# Nanobody replacements against a bacterial DUF1841 family protein

The target, a bacterial DUF1841 family protein: MKKYDPHTAPVPEDWNLLDEAERIELIKRYHKKARVKLPNATLHAGIHTGVENQIAMGDETPVARTIERLLDEGLDRHDALHAVGAALAHHIHAIMANPETAPGEDAYYQELEALTARKWRES

The starting nanobody, numbered sequentially along its chain: QVQLVESGGGLVQAGGSLRLSCTASGYTISLYIMAWYRQAPGKERELVAAIDIFGSTKYADSVKGRFTISRDNTKNTVSLQMDSLKPEDTAVYYCNALYFSRGEPRFAYFWGQGTQVTVSS

The predicted pose of the binder on its target:
């Protein structure tokens, strides 16, 4: 796969063939070409990559279904990725607060279930 | 499967410095948190330092100001710069990483085999 556009889901087979550095670079290139100003482009691309990786796992996680629900509620795909990305970031920060006693992924999945397009637009 | 390989341990005099390094090899995945733990003889394993994919860090109080954790996400490498070493820092140091497993779709931890750090008086 030669180009990444967050508005169109990558084909899982093509995405899964890329290594992590290639995925990050494709995402960074998109944001640079789209002239999106980012305080930390590598960090932003890392979160995009994490969410896209989970989507490419299909029904193994609730992430793909959460994205589809947010689209049905009126977000474009890029905004839906950011909404899920925020939940992923919150979960990672929660683990970092107490890595030895960190919450499991159920807390992350509960935050995904609570996402709505209305709430994202108002934030 | 991801493997964590530590290096940089050894013997050093009190007041000296060491730099530990840990590289994740194998299947490419997102390592959301990388950390160093240590275990001294007869003691429980304890967190030394952690760094997330965002660059946010956490340190044990006993090493704050003396140790610095850093990571290179493009190489999946985490380092621990250890300065002003004390005999109480003597331990086996373990690299640890949190990732999202494909075989079992959940957050999972990998552990390295450990590297000995010995600080003499």
């Amino acid at each position: 796969m030669k180009k990444y556009d967050p508005h169109t889901a990558p084909v899982p087979e093509d995405w899964n063939l890329l290594d992590e550095a290639e995925r990050i670079e494709l995402i960074k290139r998109y944001h640079k070409k789209a002239r999106v100003k980012l305080p930390n482009a590598t960090l932003h691309a890392g979160i995009h990559t994490g969410v896209e990786n989970q989507i490419a796992m299909g029904d193994e996680t609730p992430v793909a279904r959460t994205i589809e629900r947010l689209l049905d509620e009126g977000l474009d795909r890029h905004d839906a990725l950011h909404a899920v990305g925020a939940a992923l970031a919150h979960h990672i920060h929660a683990i970092m607060a107490n890595p030895e006693t960190a919450p499991g992924e159920d807390a992350y999945y509960q935050e995904l279930e609570a996402l709505t397009a209305r709430k994202w637009r108002e934030s | 499967q991801v493997q964590l390989v530590e290096s940089g341990g050894g013997l050093v005099q009190a007041g000296g410095s060491l730099r530990l390094s840990c590289t994740a090899s194998g299947y490419t995945i997102s390592l959301y948190i990388m950390a160093w733990y240590r275990q001294a003889p007869g003691k429980e394993r304890e967190l030394v330092a952690a760094i997330d994919i965002f660059g946010s860090t956490k340190y044990a109080d006993s090493v704050k100001g003396r140790f610095t954790i850093s990571r290179d996400n493009t190489k999946n490498t985490v380092s621990l710069q250890m300065d002003s070493l004390k005999p109480e820092d003597t331990a086996v140091y373990y690299c640890n990483a949190l990732y999202f497993s494909r075989g079992e779709p959940r957050f999972a931890y990998f552990w390295g085999q450990g590297t000995q750090v010995t600080v003499s008086s």

Every structure and outcome here is a computer prediction, not a measurement.

## I51V+F54Q

Engineered into the starting design, our first parent, I51V+F54Q loosens predicted binding. In the parent's CDR2, Ile51 only grazes target Met96, while Phe54 nestles among target Leu43, Ile47, Ala89, Ile92 and His93. The mutant has no reliable pose to inspect, but polar glutamine plausibly suits this largely hydrophobic pocket poorly. The parent stays.

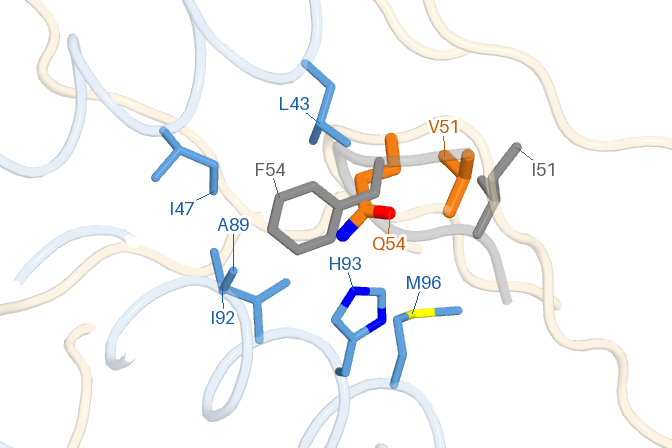
I51V+F54Q near target Leu43, Ile47, Ile92 and Met96, with old side chains gray, new ones orange and target residues blue. Each close-up shows one of several predicted models, with close polar atoms joined by dashes; a bond that most other predictions lack is treated as absent in the text.

## Y32W+D52Y

Y32W+D52Y renders the binder far less sticky in the model and is dropped. The parent's Tyr32, in CDR1, rests against target Leu88 and Ile92, and its Asp52, in CDR2, against Ile92 and Met96. Enlarging both side chains may crowd Ile92, though the mutant's placement is too uncertain to check.

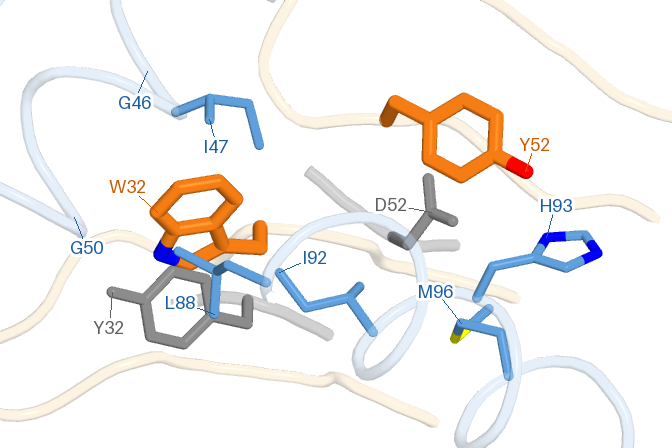
Y32W+D52Y beside target Leu88, Ile92 and Met96.

## F54I+P105V

With F54I+P105V, the binder likely ranks far below the parent, which stays. No dependable pose emerges. Isoleucine keeps position 54 hydrophobic, but may not fill the pocket as a flat ring does. Replacing Pro105, which touches target Glu60, could also relax CDR3, so the cause remains open.

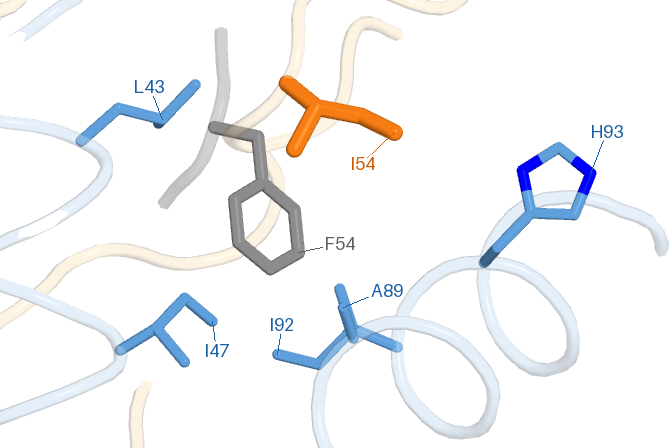
F54I among target Leu43, Ile47, Ala89, Ile92 and His93.

## S56N+E104G

Against the target, S56N+E104G is predicted to perform on par with the parent and is not kept. In CDR2, Asn56 skims target His93 and Met96 just as serine does, and CDR3 position 104 makes no lasting contact either way. Binder Arg106 gains a salt bridge to target Glu60 as Pro105 leaves that residue, perhaps an even trade.

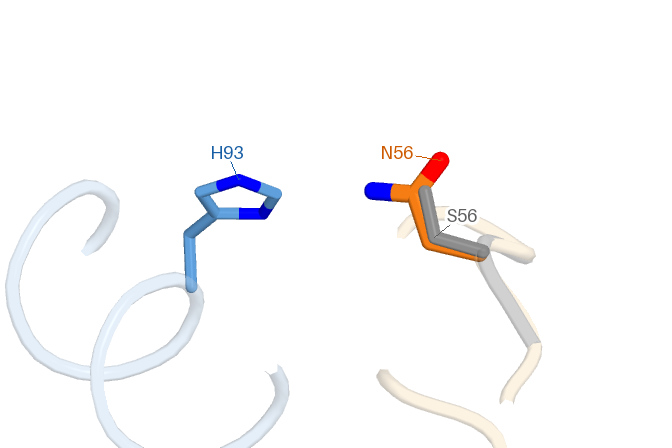
S56N beside target His93, with the parent laid onto the mutant's pose.

## L31G+S56I

Introducing L31G+S56I greatly weakens computed binding, so the parent stands. Leu31 in CDR1 has no consistent target contact, Ser56 is marginal, and the mutant cannot be placed reliably. Contacts therefore explain little, although glycine's flexibility or isoleucine's branching might disturb a loop.

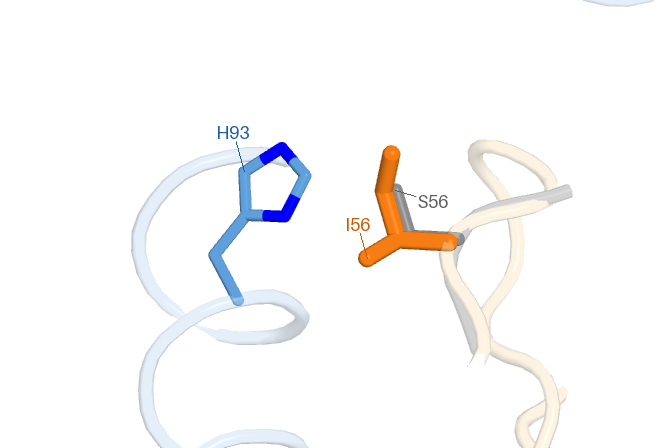
S56I beside target His93, with the mutant laid onto the parent's pose.

## I33T+S56F

I33T+S56F makes the modelled binder stickier and becomes the parent. The replaced positions hardly explain why. In CDR1, Ile33 contacts target Ile92, Ile95 and Met96, whereas Thr33 keeps only Met96, and Phe56 merely brushes Met96.

Elsewhere, binder Tyr37 and Arg106 gain hydrogen bonds to the backbones of target Pro99 and Glu60, respectively. These may outweigh losses such as binder Ser30's hydrogen bond to target Asn53, and the approach of binder Glu104 to the like-charged target Glu105. Neither replacement can take the credit alone.

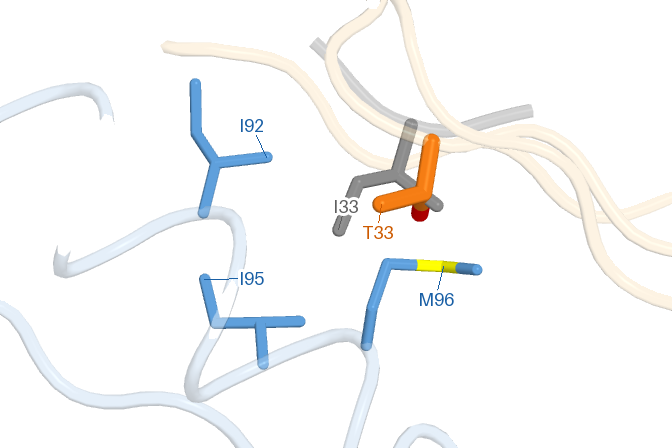
I33T facing target Ile92, Ile95 and Met96.

## F56M+R102L

With F56M+R102L, the binder is expected to rank far below its new parent, and both replacements are discarded. Met56 reaches target His93, while Leu102 in CDR3 gives up arginine's salt bridge to target Glu60 and lies loosely near Glu20, Arg23 and Asn53. The whole pose shifts, pulling binder Tyr32 off target Ile92 and Thr33 off Met96. That broad rearrangement may matter more than the salt bridge itself.

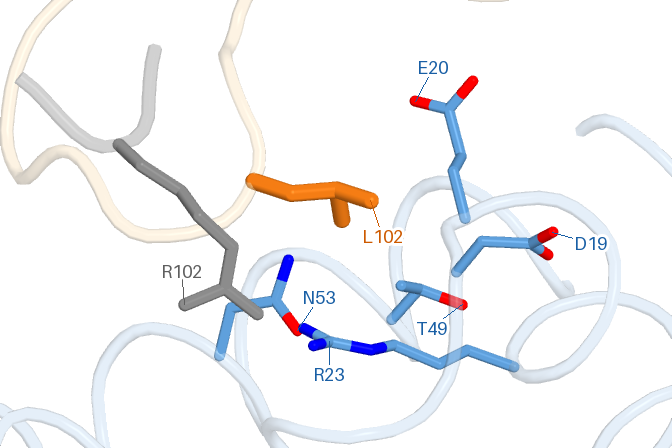
R102L near target Glu20, Arg23 and Asn53, with the parent laid onto the mutant's pose.

## S30L+T33I

The S30L+T33I mutant outperforms the parent in the prediction and takes its place. Where Ser30 only grazes target Glu20, Leu30 lies against Gly46 and Thr49. Glycine leaves an open spot on a helix, which a longer nonpolar side chain can cover. Restoring Ile33 recovers target Ile92 and Ile95, and binder Thr28 now meets Glu20. Both replacements plausibly help by burying more surface, and Phe56 carries forward with them.

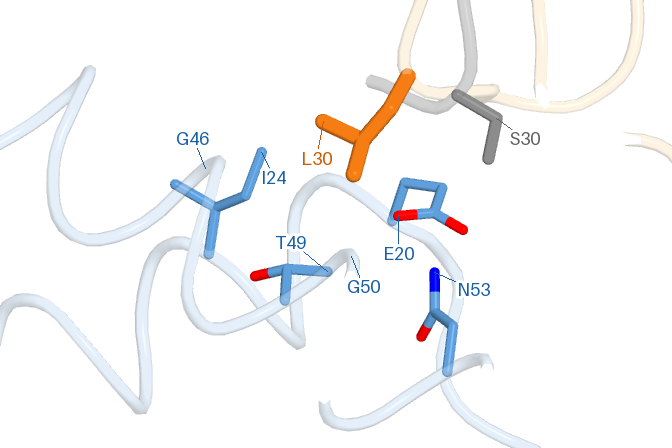
S30L near target Glu20, Gly46 and Thr49.

## I51V+D52L

Built into this parent, I51V+D52L reduces predicted affinity and is set aside. Val51 loses its slight touch on target Met96, while Leu52 adds Ile92 and His93 to aspartate's contact with Met96. However, binder Ile33 loses target Ile95, and framework Tyr37 and Leu47 lose Glu100. A local gain seems to come at the expense of the wider fit.

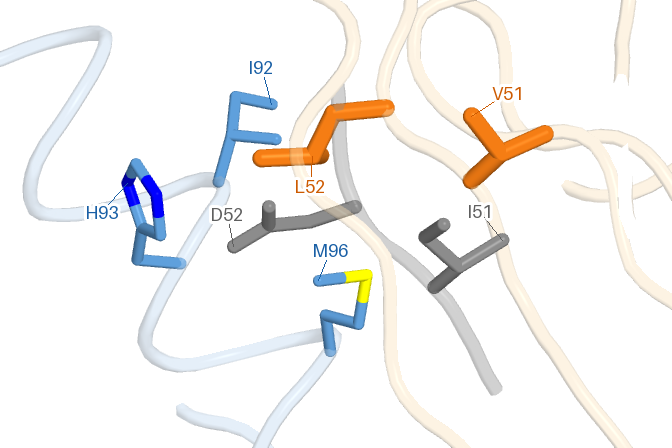
I51V+D52L beside target Ile92, His93 and Met96.

## K58R+R102D

K58R+R102D leaves the binder no more or less sticky in the model, and the parent is retained. In CDR2, Arg58 keeps lysine's hydrogen bond to the target's Ala97 backbone and its contact with Pro99, adding Met96. Asp102 loses the salt bridge to target Glu60 and most of the contact with Met57. Tolerating a charge reversal suggests that this salt bridge is dispensable, unless Arg58 compensates.

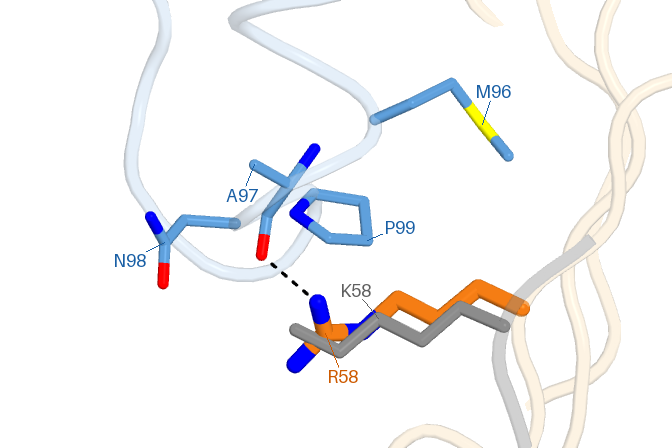
K58R alongside target Met96, Ala97 and Pro99.

## L98F+Y109F

With L98F+Y109F, the binder likely falls far behind the parent, which stays. In the parent's CDR3, Leu98 touches target Ile95, while Tyr109 hydrogen-bonds to the backbone of target Pro99 and leans on Pro103. Phe109 lacks tyrosine's hydroxyl, and Phe98 adds bulk. Either could be responsible, and there is no trustworthy pose to consult.

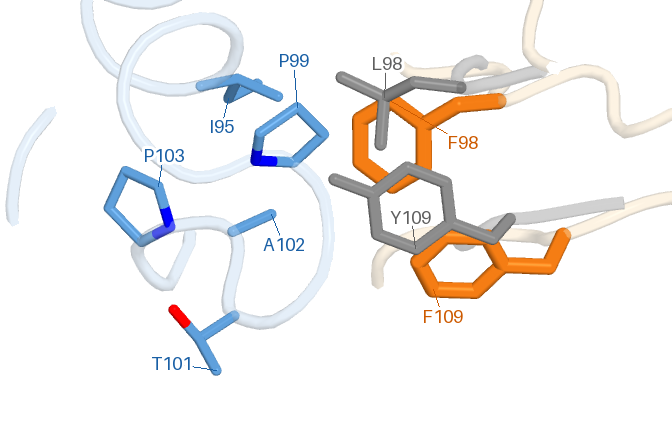
L98F+Y109F near target Ile95, Pro99 and Pro103.

## I29V+F107Y

I29V+F107Y is predicted to perform worse than the parent and is not adopted. CDR1 position 29 skims target Glu20 with either side chain. In CDR3, Phe107 sits among target Leu88, His91, Ile95, Pro103, Glu105 and Tyr108. Tyr107 gains a hydrogen bond to His91 and a contact with Ala102, but loses Leu88 and Tyr108. Accommodating the hydroxyl may displace the ring, so a new hydrogen bond need not be a net gain.

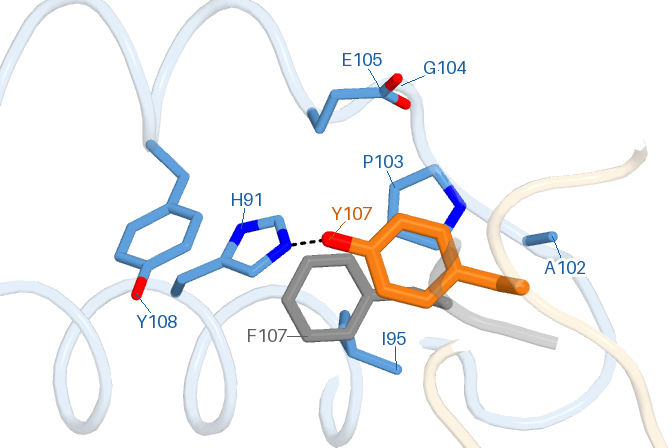
F107Y among target His91, Ile95, Pro103 and Tyr108.

## T28N+L98F

Adding T28N+L98F loosens modelled binding substantially, and the parent holds. In CDR1, Asn28 trades threonine's contact with target Glu20 for a faint one with Ala21. Phe98 still reaches target Ile95, but binder Tyr32, Phe100 and Arg102 lose target Leu88, Thr61 and Met57, respectively. Both L98F mutants fare badly, suggesting limited room there, although neither isolates the replacement.

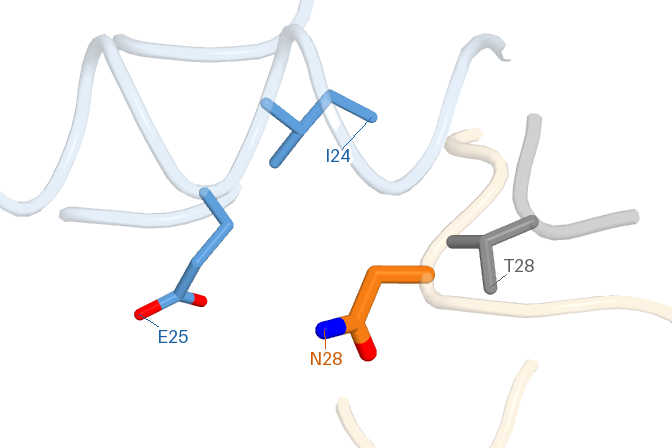
T28N near target Ile24 and Glu25, with the parent laid onto the mutant's pose.

## L30I+Y109D

L30I+Y109D renders the binder much less sticky in the prediction and is discarded. The pose shifts, with Ile30 meeting target Ile24 instead of Gly46 and Thr49. Asp109 keeps neither of tyrosine's contacts with target Pro99 and Pro103, and the binder again loses contacts with Leu88, Thr61 and Met57. Aspartate is probably too short to hold that target loop, though branching at position 30 may also contribute.

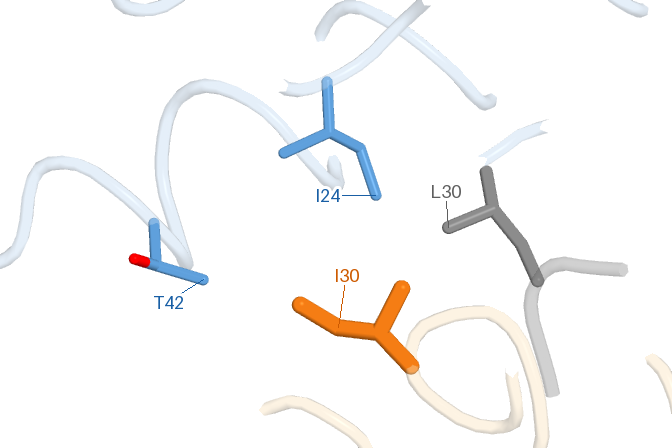
L30I near target Ile24 and Thr42, with the parent laid onto the mutant's pose.

## I53T+F100L

With I53T+F100L, the binder is expected to rank well below the parent, which stays. In CDR2, Thr53 loses isoleucine's contact with target Leu43 and only brushes Glu20. In CDR3, Leu100 retains target Gln54 and Met57 but misses Thr61, which phenylalanine reaches. Both side chains shrink, plausibly leaving gaps that new contacts from binder Tyr32 and Lys58 cannot offset.

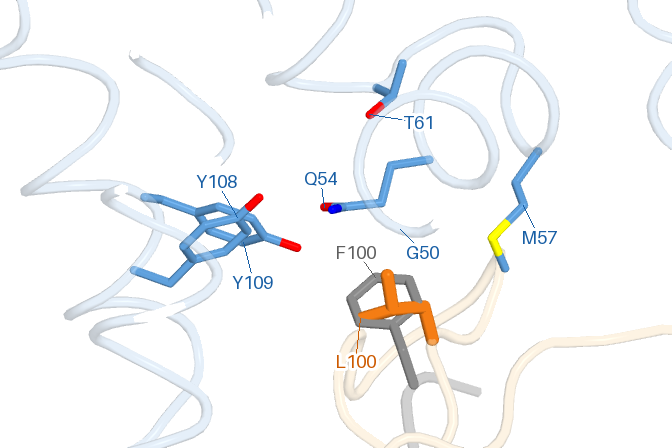
F100L near target Gln54, Met57 and Thr61.

## The resulting design

The best design carries S30L+S56F, with position 33 back at isoleucine. It is predicted to bind far better than the starting nanobody, with moderate confidence in its interface.

Its sequence: QVQLVESGGGLVQAGGSLRLSCTASGYTILLYIMAWYRQAPGKERELVAAIDIFGFTKYADSVKGRFTISRDNTKNTVSLQMDSLKPEDTAVYYCNALYFSRGEPRFAYFWGQGTQVTVSS

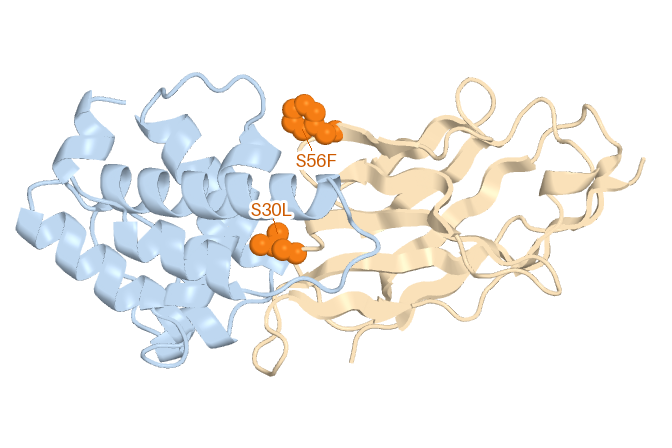
The final complex, with the target pale blue, the binder pale orange and side chains that differ from the start as orange spheres.

## What this target wants

The predictions favor a closely fitted, mostly hydrophobic interface. Binder Tyr32, Ile33 and Leu98 cover the helical patch of target Leu88, Ile92, Ile95 and Met96. Phenylalanine suits binder position 54 against target Leu43 and Ile47, position 100 against Gln54, Met57 and Thr61, and position 107 against Leu88 and Tyr108. Binder Leu30 covers target Gly46 and Thr49, and Ile53 meets Leu43. Phe56 is retained, but its contacts show no clear role.

Useful polar contacts appear to be hydrogen bonds to the target's backbone, from binder Tyr109 to Pro99 and from lysine or arginine at 58 to Ala97. Positive charge at binder position 102 seems optional.

The models argue against shrinking the binder's phenylalanines at 54 and 100, adding polarity at 53, 54 or 107, adding bulk at 32, 52 or 98, and replacing Tyr109. Because every mutant pairs two replacements, these position-by-position preferences remain inferences.